Nanobody swaps against UPF0178 protein AHA_0543

The target was UPF0178 protein AHA_0543 from Aeromonas hydrophila subsp. hydrophila.

Target sequence: MPIWVDADACPIPVKEILYRAAHRAQVVTTLVANQGLRVPPSPFIKTQQVEKGFDVADHVIAQQVKPGDLVITGDIPLASWVIDAGGEALNPRGEIYTRETIKARLGMRNFMEELRSAGVQTGGPAPLNAADKQRFANALDKWLIRGKLS

Starting nanobody, numbered sequentially along the chain: EVQLLESGGGEVQPGGSLRLSCAASGFTFSDYAMSWYRQAPGKQREWVSTIFKGGGTRYAESVKGRFTISRDNAKNTLYLQMSSLRAEDTAVYYCAKVNLETDPVTNIIKLYDYWGQGTLVTVKP

Backbone model:
């Protein structure tokens, strides 16, 4: 049951949590990015470099993910696919995706895009905070414990 | 062999609607992301929309709110419901199967799409 990471959008503190968890739990974790990544040496930490381009990493992950895998992503369409395929998706801020939260987030994203098309300025996402990191670590640990019991 | 056969194109008035279909064969349709692209005369082919095998969708900004991509895995068919059509939507529309290719020298993974023959959509001025 490997972990896949959309690493281009994954904050450094979240990657560090993943590296420690992959080593500790002996779970293969593959980071997918459009640039070479420096990662700790480990048989459980792997990288895949993809070409630069819109959504290439998401497509690469989506084609390789199997049922039961965990995907770390903030990309809502990819998360939706993972859930439908029997996997789990976890946002870098610690949100476990559900079909309902995906639907709500897609609606809000579409609404914000309509505002920008109408000329309304919108703000970017808030910086990652300590509560986000703790939430992510807790959700990851919960997933790892379930995998061990299987 | 991968085969993608688009249909449903035609002439339509501004503000009208069309539904494009793409019949797929030669692969396990439900295992792949599928896309629509379009190419207007004298322009480069542009991405329109993608649907992942799990149902997640993405749209180019120019078509959001007007086009809806969908798939029927039981019929191996991809759809594009187009509404509120405008003159700038006139193009040949292509169905595409999204594939991965790894460069054997660099190990960089690239997207490699299989394309259909296209279906012409004309929105009259």
């Amino acid at each position: 049951m490997p972990i896949w990471v959309d690493a281009d959008a994954c904050p450094i503190p979240v990657k560090e949590i993943l590296y420690r968890a992959a080593h500790r739990a002996q779970v293969v974790t593959t980071l997918v990015a459009n640039q070479g990544l420096r990662v700790p040496p480990s048989p459980f930490i792997k990288t895949q470099q993809v070409e630069k381009g819109f959504d290439v990493a998401d497509h690469v992950i989506a084609q390789q993910v199997k049922p039961g895998d965990l995907v770390i992503t903030g990309d809502i369409p990819l998360a939706s696919w993972v859930i439908d395929a029997g996997g789990e998706a976890l946002n870098p801020r610690g949100e476990i995706y559900t079909r309902e939260t995906i639907k709500a987030r897609l609606g809000m994203r579409n609404f914000m895009e309509e505002l920008r098309s109408a000329g309304v300025q919108t703000g970017g996402p808030a910086p990652l905070n300590a509560a986000d990191k703790q939430r992510f670590a807790n959700a990851l640990d919960k997933w790892l414990i379930r995998g061990k019991l299987s | 062999e991968v085969q993608l056969l688009e249909s449903g194109g035609g002439e339509v008035q501004p503000g009208g609607s069309l539904r494009l279909s793409c019949a797929a064969s030669g692969f396990t349709f439900s295992d792949y992301a599928m896309s629509w692209y379009r190419q207007a005369p004298g322009k480069q082919r542009e991405w329109v929309s993608t649907i992942f095998k799990g149902g997640g969708t993405r749209y180019a900004e120019s078509v959001k709110g007007r086009f809806t991509i969908s798939r029927d895995n039981a019929k191996n068919t991809l759809y594009l419901q187009m509404s509120s059509l405008r003159a700038e939507d006139t193009a040949v529309y292509y169905c595409a199967k999204v594939n991965l290719e790894t460069d054997p020298v660099t190990n960089i993974i690239k997207l490699y799409d299989y394309w259909g023959q296209g279906t012409l959509v004309t929105v009259k001025p």

All structures, and all gains or losses in binding, were computed rather than measured.

1. The first step applied G54Y/N107G to the starting design, the initial template. G54 in CDR2 grazed target S80, W81 and D84, and N107 in CDR3 grazed target Q49. Predicted binding held, and the template stayed. Y54 packed against target P67 and A85, but binder R58 lost its salt bridge to target D75, so gains and losses may have cancelled.

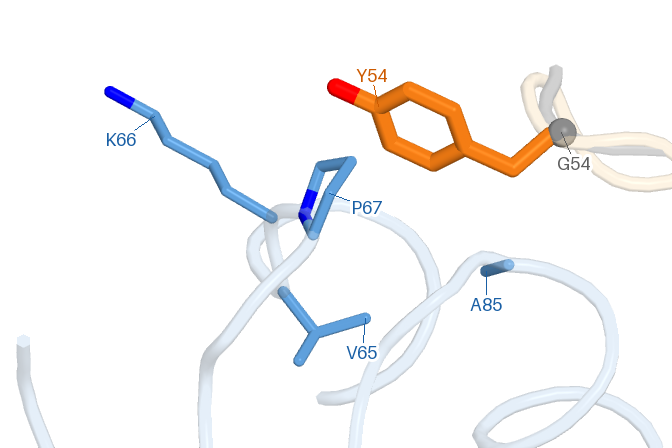
G54Y near target V65, K66, P67 and A85 (blue), with the old side chain (gray) overlaid on the new one (orange). Dashes in these pictures mark polar contacts in a single prediction; the description keeps to bonds found in a majority of the models.

2. G54Y/V98E paired the same glycine swap with one at CDR3 V98, which lay against target H59 and hydrogen-bonded through its backbone to target Q63. Predicted affinity improved slightly, and this became the template. Y54 again met target P67 and A85, while E98 kept valine's contacts and added a hydrogen bond to target H59. A carboxylate suits a histidine neighbour, though neither swap was tested alone.

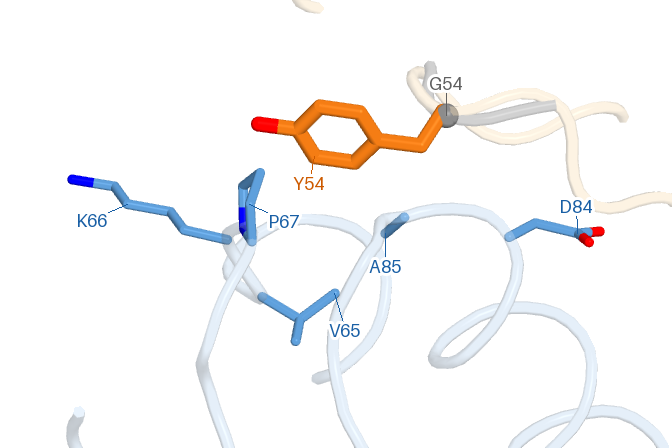
G54Y near target V65, K66, P67, D84 and A85, with the old binder overlaid.

3. Y32D/E98G/T102F replaced Y32, which brushed target Q63, E98, which bonded to target H59 and Q63, and T102, which had no lasting contact. Relative to the template, the variant was predicted to bind about the same and was not kept. The pose shifted, and neither G98 nor F102 engaged the target steadily. New contacts from binder D31, A33 and W47 to target Q63, H59 and F54, respectively, may have compensated.

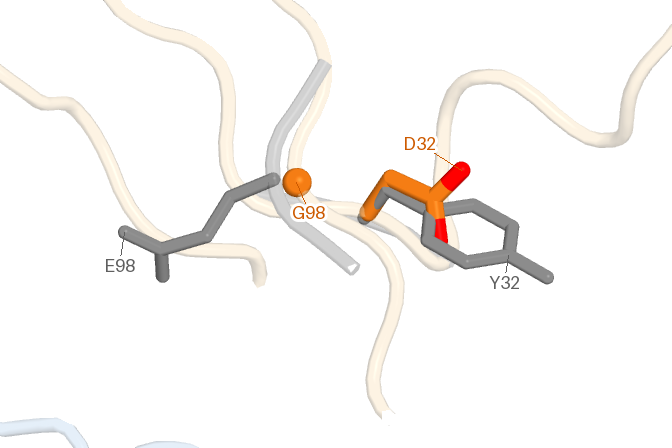
E98G and Y32D, with the old binder overlaid and no target residue near enough to draw.

4. Before G55R/R58Y/I109Q, G55 had no steady partner, while R58 formed a salt bridge with target D55 and leaned on W81. Binder I109 packed against target Q48, V50 and V60 and paired its backbone with Q49 and E51. The variant was a far weaker predicted binder and was dropped. No reliable pose emerged, but losing a charge pair or putting an amide against two valines could each have been costly.

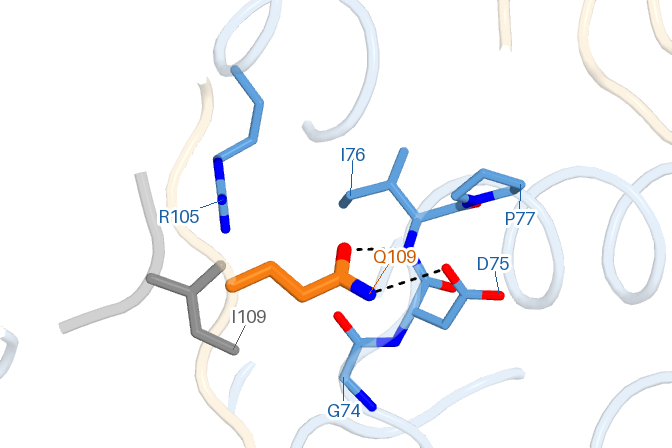
I109Q with target G74, D75, I76, P77 and R105, with the old binder overlaid.

5. F52M/Y54F/E98S changed F52, which rested on target H59, A62 and W81, Y54, which met target P67 and A85, and E98, the partner of target H59 and Q63. Grafting these onto the template loosened its modelled grip, so they were discarded. The new placement was uncertain. Removing the tyrosine hydroxyl or shortening the glutamate may have cost polar interactions.

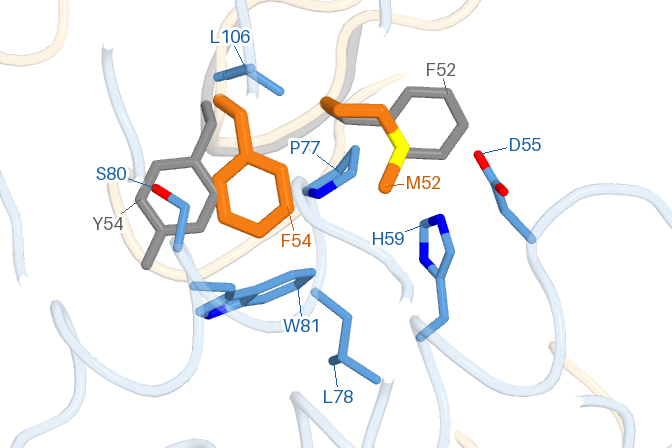
Y54F and F52M with target residues including H59, P77 and W81, with the old binder overlaid.

6. T57I/L100T altered CDR2 T57, whose backbone bonded to target W81, and CDR3 L100, which covered target V60, Q63 and Q64. Computed binding worsened greatly, and the template stayed. The new contacts could not be assigned. Threonine may have been too short and polar to replace leucine on that helix, although T57I could also have contributed.

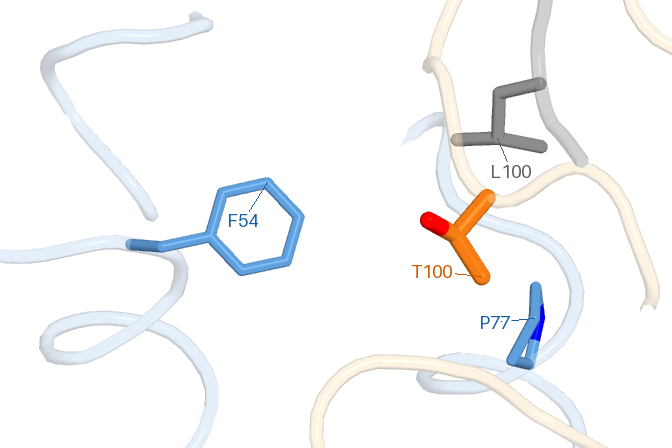
L100T with target F54 and P77, with the old binder overlaid.

7. Y32S/A33Y/T57W replaced two CDR1 residues that skimmed target Q63, along with T57, bonded to target W81. Predicted affinity diminished versus the template, which was retained. No dependable pose was found. Large aromatic rings in place of two small side chains might have crowded the interface.

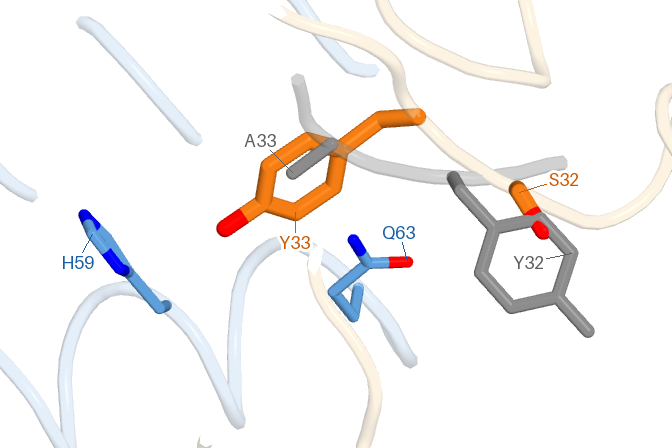
A33Y and Y32S beside target H59 and Q63.

8. F52M alone replaced the CDR2 ring lying on target H59, A62 and W81. Relative to the template, it was expected to bind about the same and was not adopted. M52 packed against target A62, Q63 and W81, suggesting that a flexible hydrophobic chain could stand in for the ring. Binder T50 gained contact with target W81, while binder R58 lost its salt bridge to target D55.

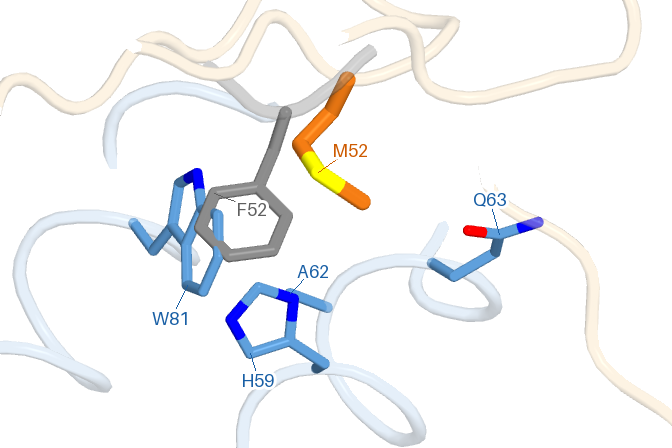
F52M among target H59, A62, Q63 and W81.

9. D31T/F52M/N107G combined that swap with changes at D31 and N107, which lightly touched target Q63 and Q49, respectively. The variant was a slightly stronger predicted binder and became the template. M52 again met target A62, Q63 and W81, T31 had no stable contact, and G107 only grazed target Q49. These contacts did not explain the gain.

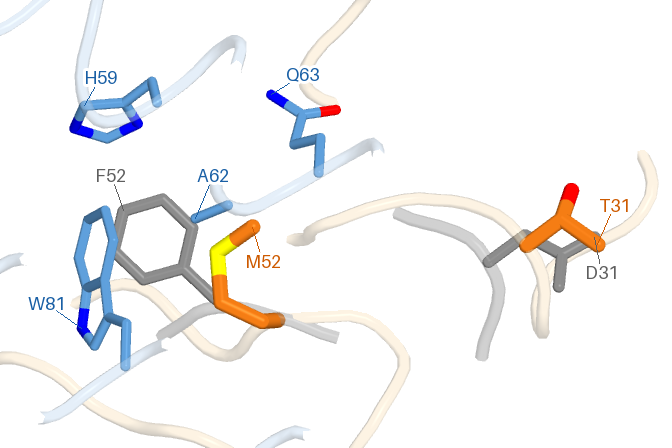
F52M and D31T with target H59, A62, Q63 and W81.

10. A33N/E98S changed A33, at the edge of target Q63, and E98, hydrogen-bonded to target H59. Adding the pair to the template loosened its predicted grip, and it was set aside. The pose was unresolved. Serine may not have reached the histidine, but step 3 had tolerated losing that bond, so crowding by N33 was also plausible.

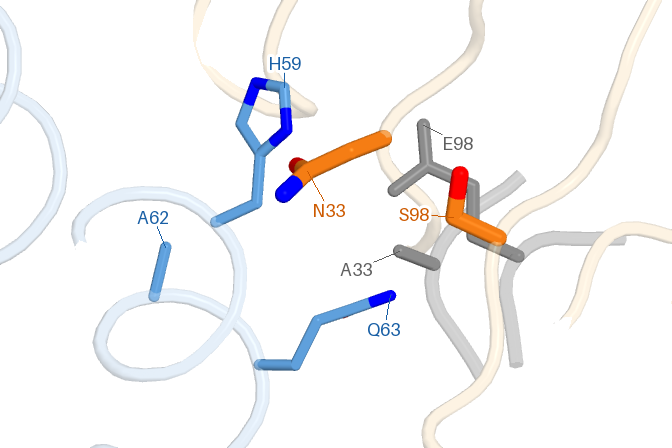
E98S and A33N beside target H59, A62 and Q63.

11. Y54D/G107N replaced the ring on target P67 and A85 and the glycine grazing target Q49. Modelled binding worsened sharply, leaving the template unchanged. No trustworthy pose resulted. Since earlier templates had carried N107, suspicion fell on D54, whose charge might have been repelled by nearby target D84.

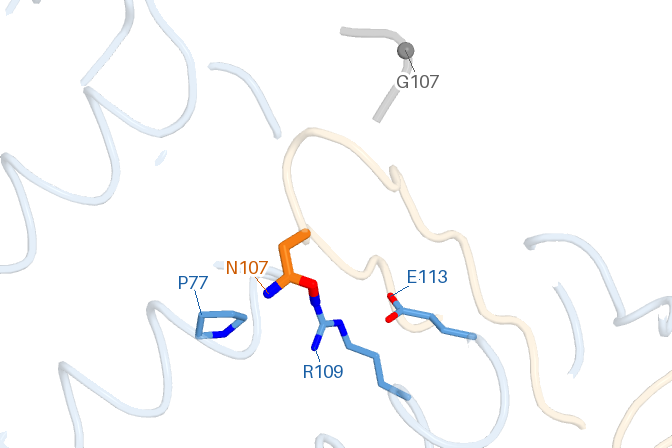
G107N with target P77, R109 and E113, with the old binder overlaid.

12. R58V/I109K altered R58, then resting on target W81, and I109, which packed against target Q48, V50 and V60 and bonded to the backbone of Q49 and E51. Predicted affinity fell far below the template's, and the pair was rejected. The binder could not be placed reliably. As in step 4, arginine was lost and isoleucine gave way to a polar residue, so either could have been responsible.

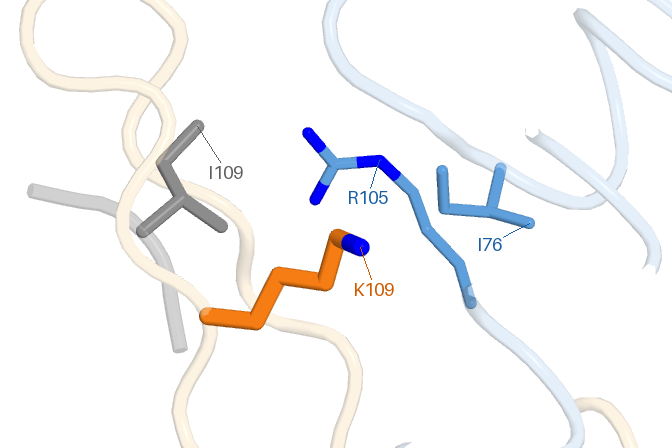
I109K with target I76 and R105, with the old binder overlaid.

13. M52G removed the side chain seated against target A62, Q63 and W81. Relative to the template, it was predicted to bind far worse and was not kept. Although the pose was uncertain, this single swap isolated the position. Phenylalanine and methionine both supplied hydrophobic bulk, whereas glycine probably left a gap.

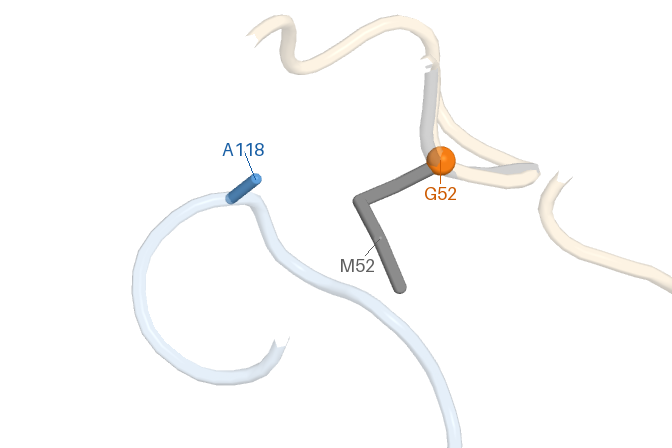
M52G with target A118, with the old binder overlaid.

14. K53S shortened a CDR2 lysine that only brushed target Q63 and V65. The variant was a stronger predicted binder and became the template. S53 made no steady contact, but binder T50 now packed against target W81, and binder Y54 hydrogen-bonded to the backbone of target A62. The smaller residue probably let its neighbours settle more snugly.

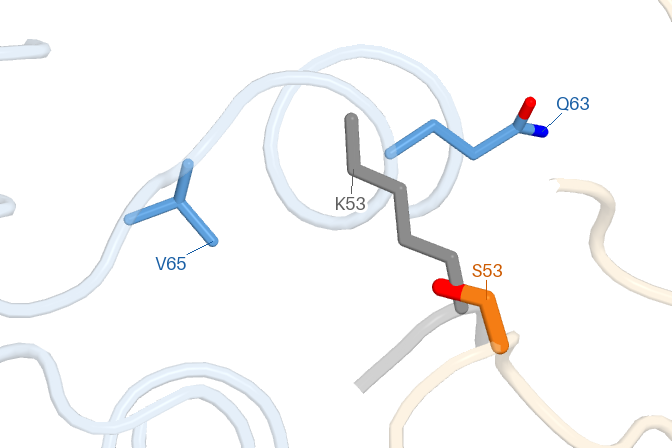
K53S beside target Q63 and V65.

15. M52K/G56S changed M52, on target A62, Q63 and W81, and G56, which skimmed target W81 and D84. Grafting them onto the template greatly loosened its computed grip, and neither was kept. K52 bonded to the backbone of target A62 and S56 met target D84, but binder T50 lost its packing against target H59 and W81. A new hydrogen bond probably could not repay placing a charge in a hydrophobic site, though G56S may have shared the blame.

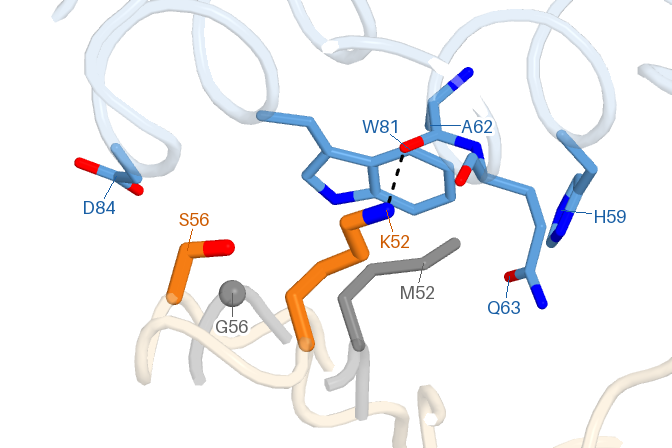
M52K and G56S among target H59, A62, Q63, W81 and D84.

16. M52K/E98G/V105S replaced the same methionine, along with E98, bonded to target H59 and Q63, and V105, which had no lasting partner. Predicted binding worsened greatly, and the template stayed. No clear pose emerged. Lysine at position 52 was again a likely cause, but it was not isolated.

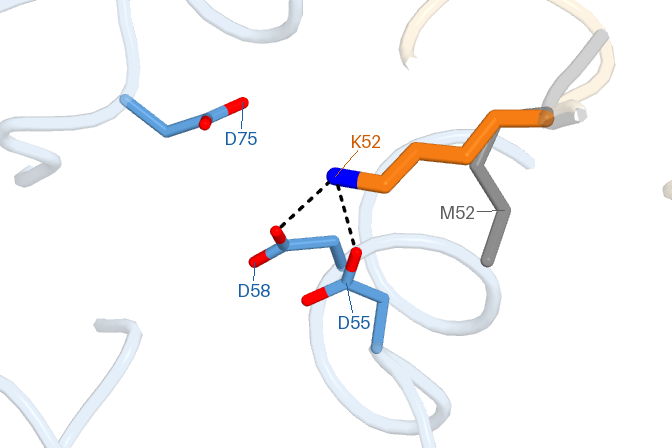
M52K with target D55, D58 and D75, with the old binder overlaid.

The best design came from step 14 and carried D31T/F52M/K53S/G54Y/V98E/N107G. It was predicted to bind far better than the start, with moderate confidence in its modelled interface.

Final sequence: EVQLLESGGGEVQPGGSLRLSCAASGFTFSTYAMSWYRQAPGKQREWVSTIMSYGGTRYAESVKGRFTISRDNAKNTLYLQMSSLRAEDTAVYYCAKENLETDPVTGIIKLYDYWGQGTLVTVKP

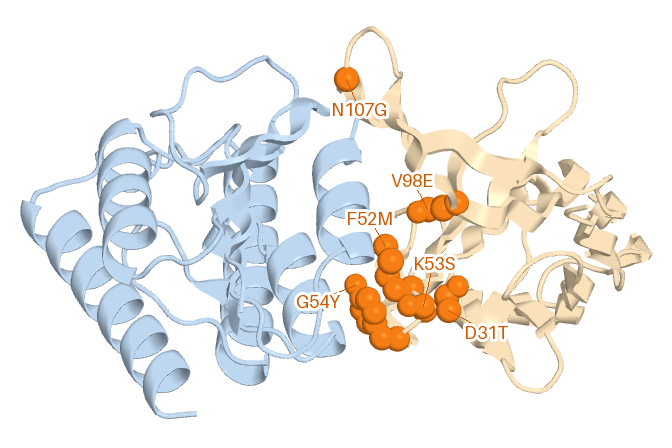
The final complex, with the target pale blue, the binder pale orange and side chains differing from the start as orange spheres.

In CDR2, the predictions favored methionine or phenylalanine at binder position 52, against target A62 and W81, and a small serine at 53. The best design also placed Y54 over target D84 and A85, and R58 in salt bridges with target D55 and D58. In CDR3, E98 offered hydrogen bonds to target H59 and Q63, though one shifted pose managed without it. Hydrophobic L100 covered target V60, while binder residues 108 to 111 ran along target Q48 to E51, with I109 supplying packing and backbone pairing.

The clearest thing the predictions disfavored was removing the side chain at binder position 52. On the weaker evidence of combined swaps, they also argued against lysine at 52, aspartate at 54, larger residues at 33 and 57, loss of R58, and polar residues at 100 or 109.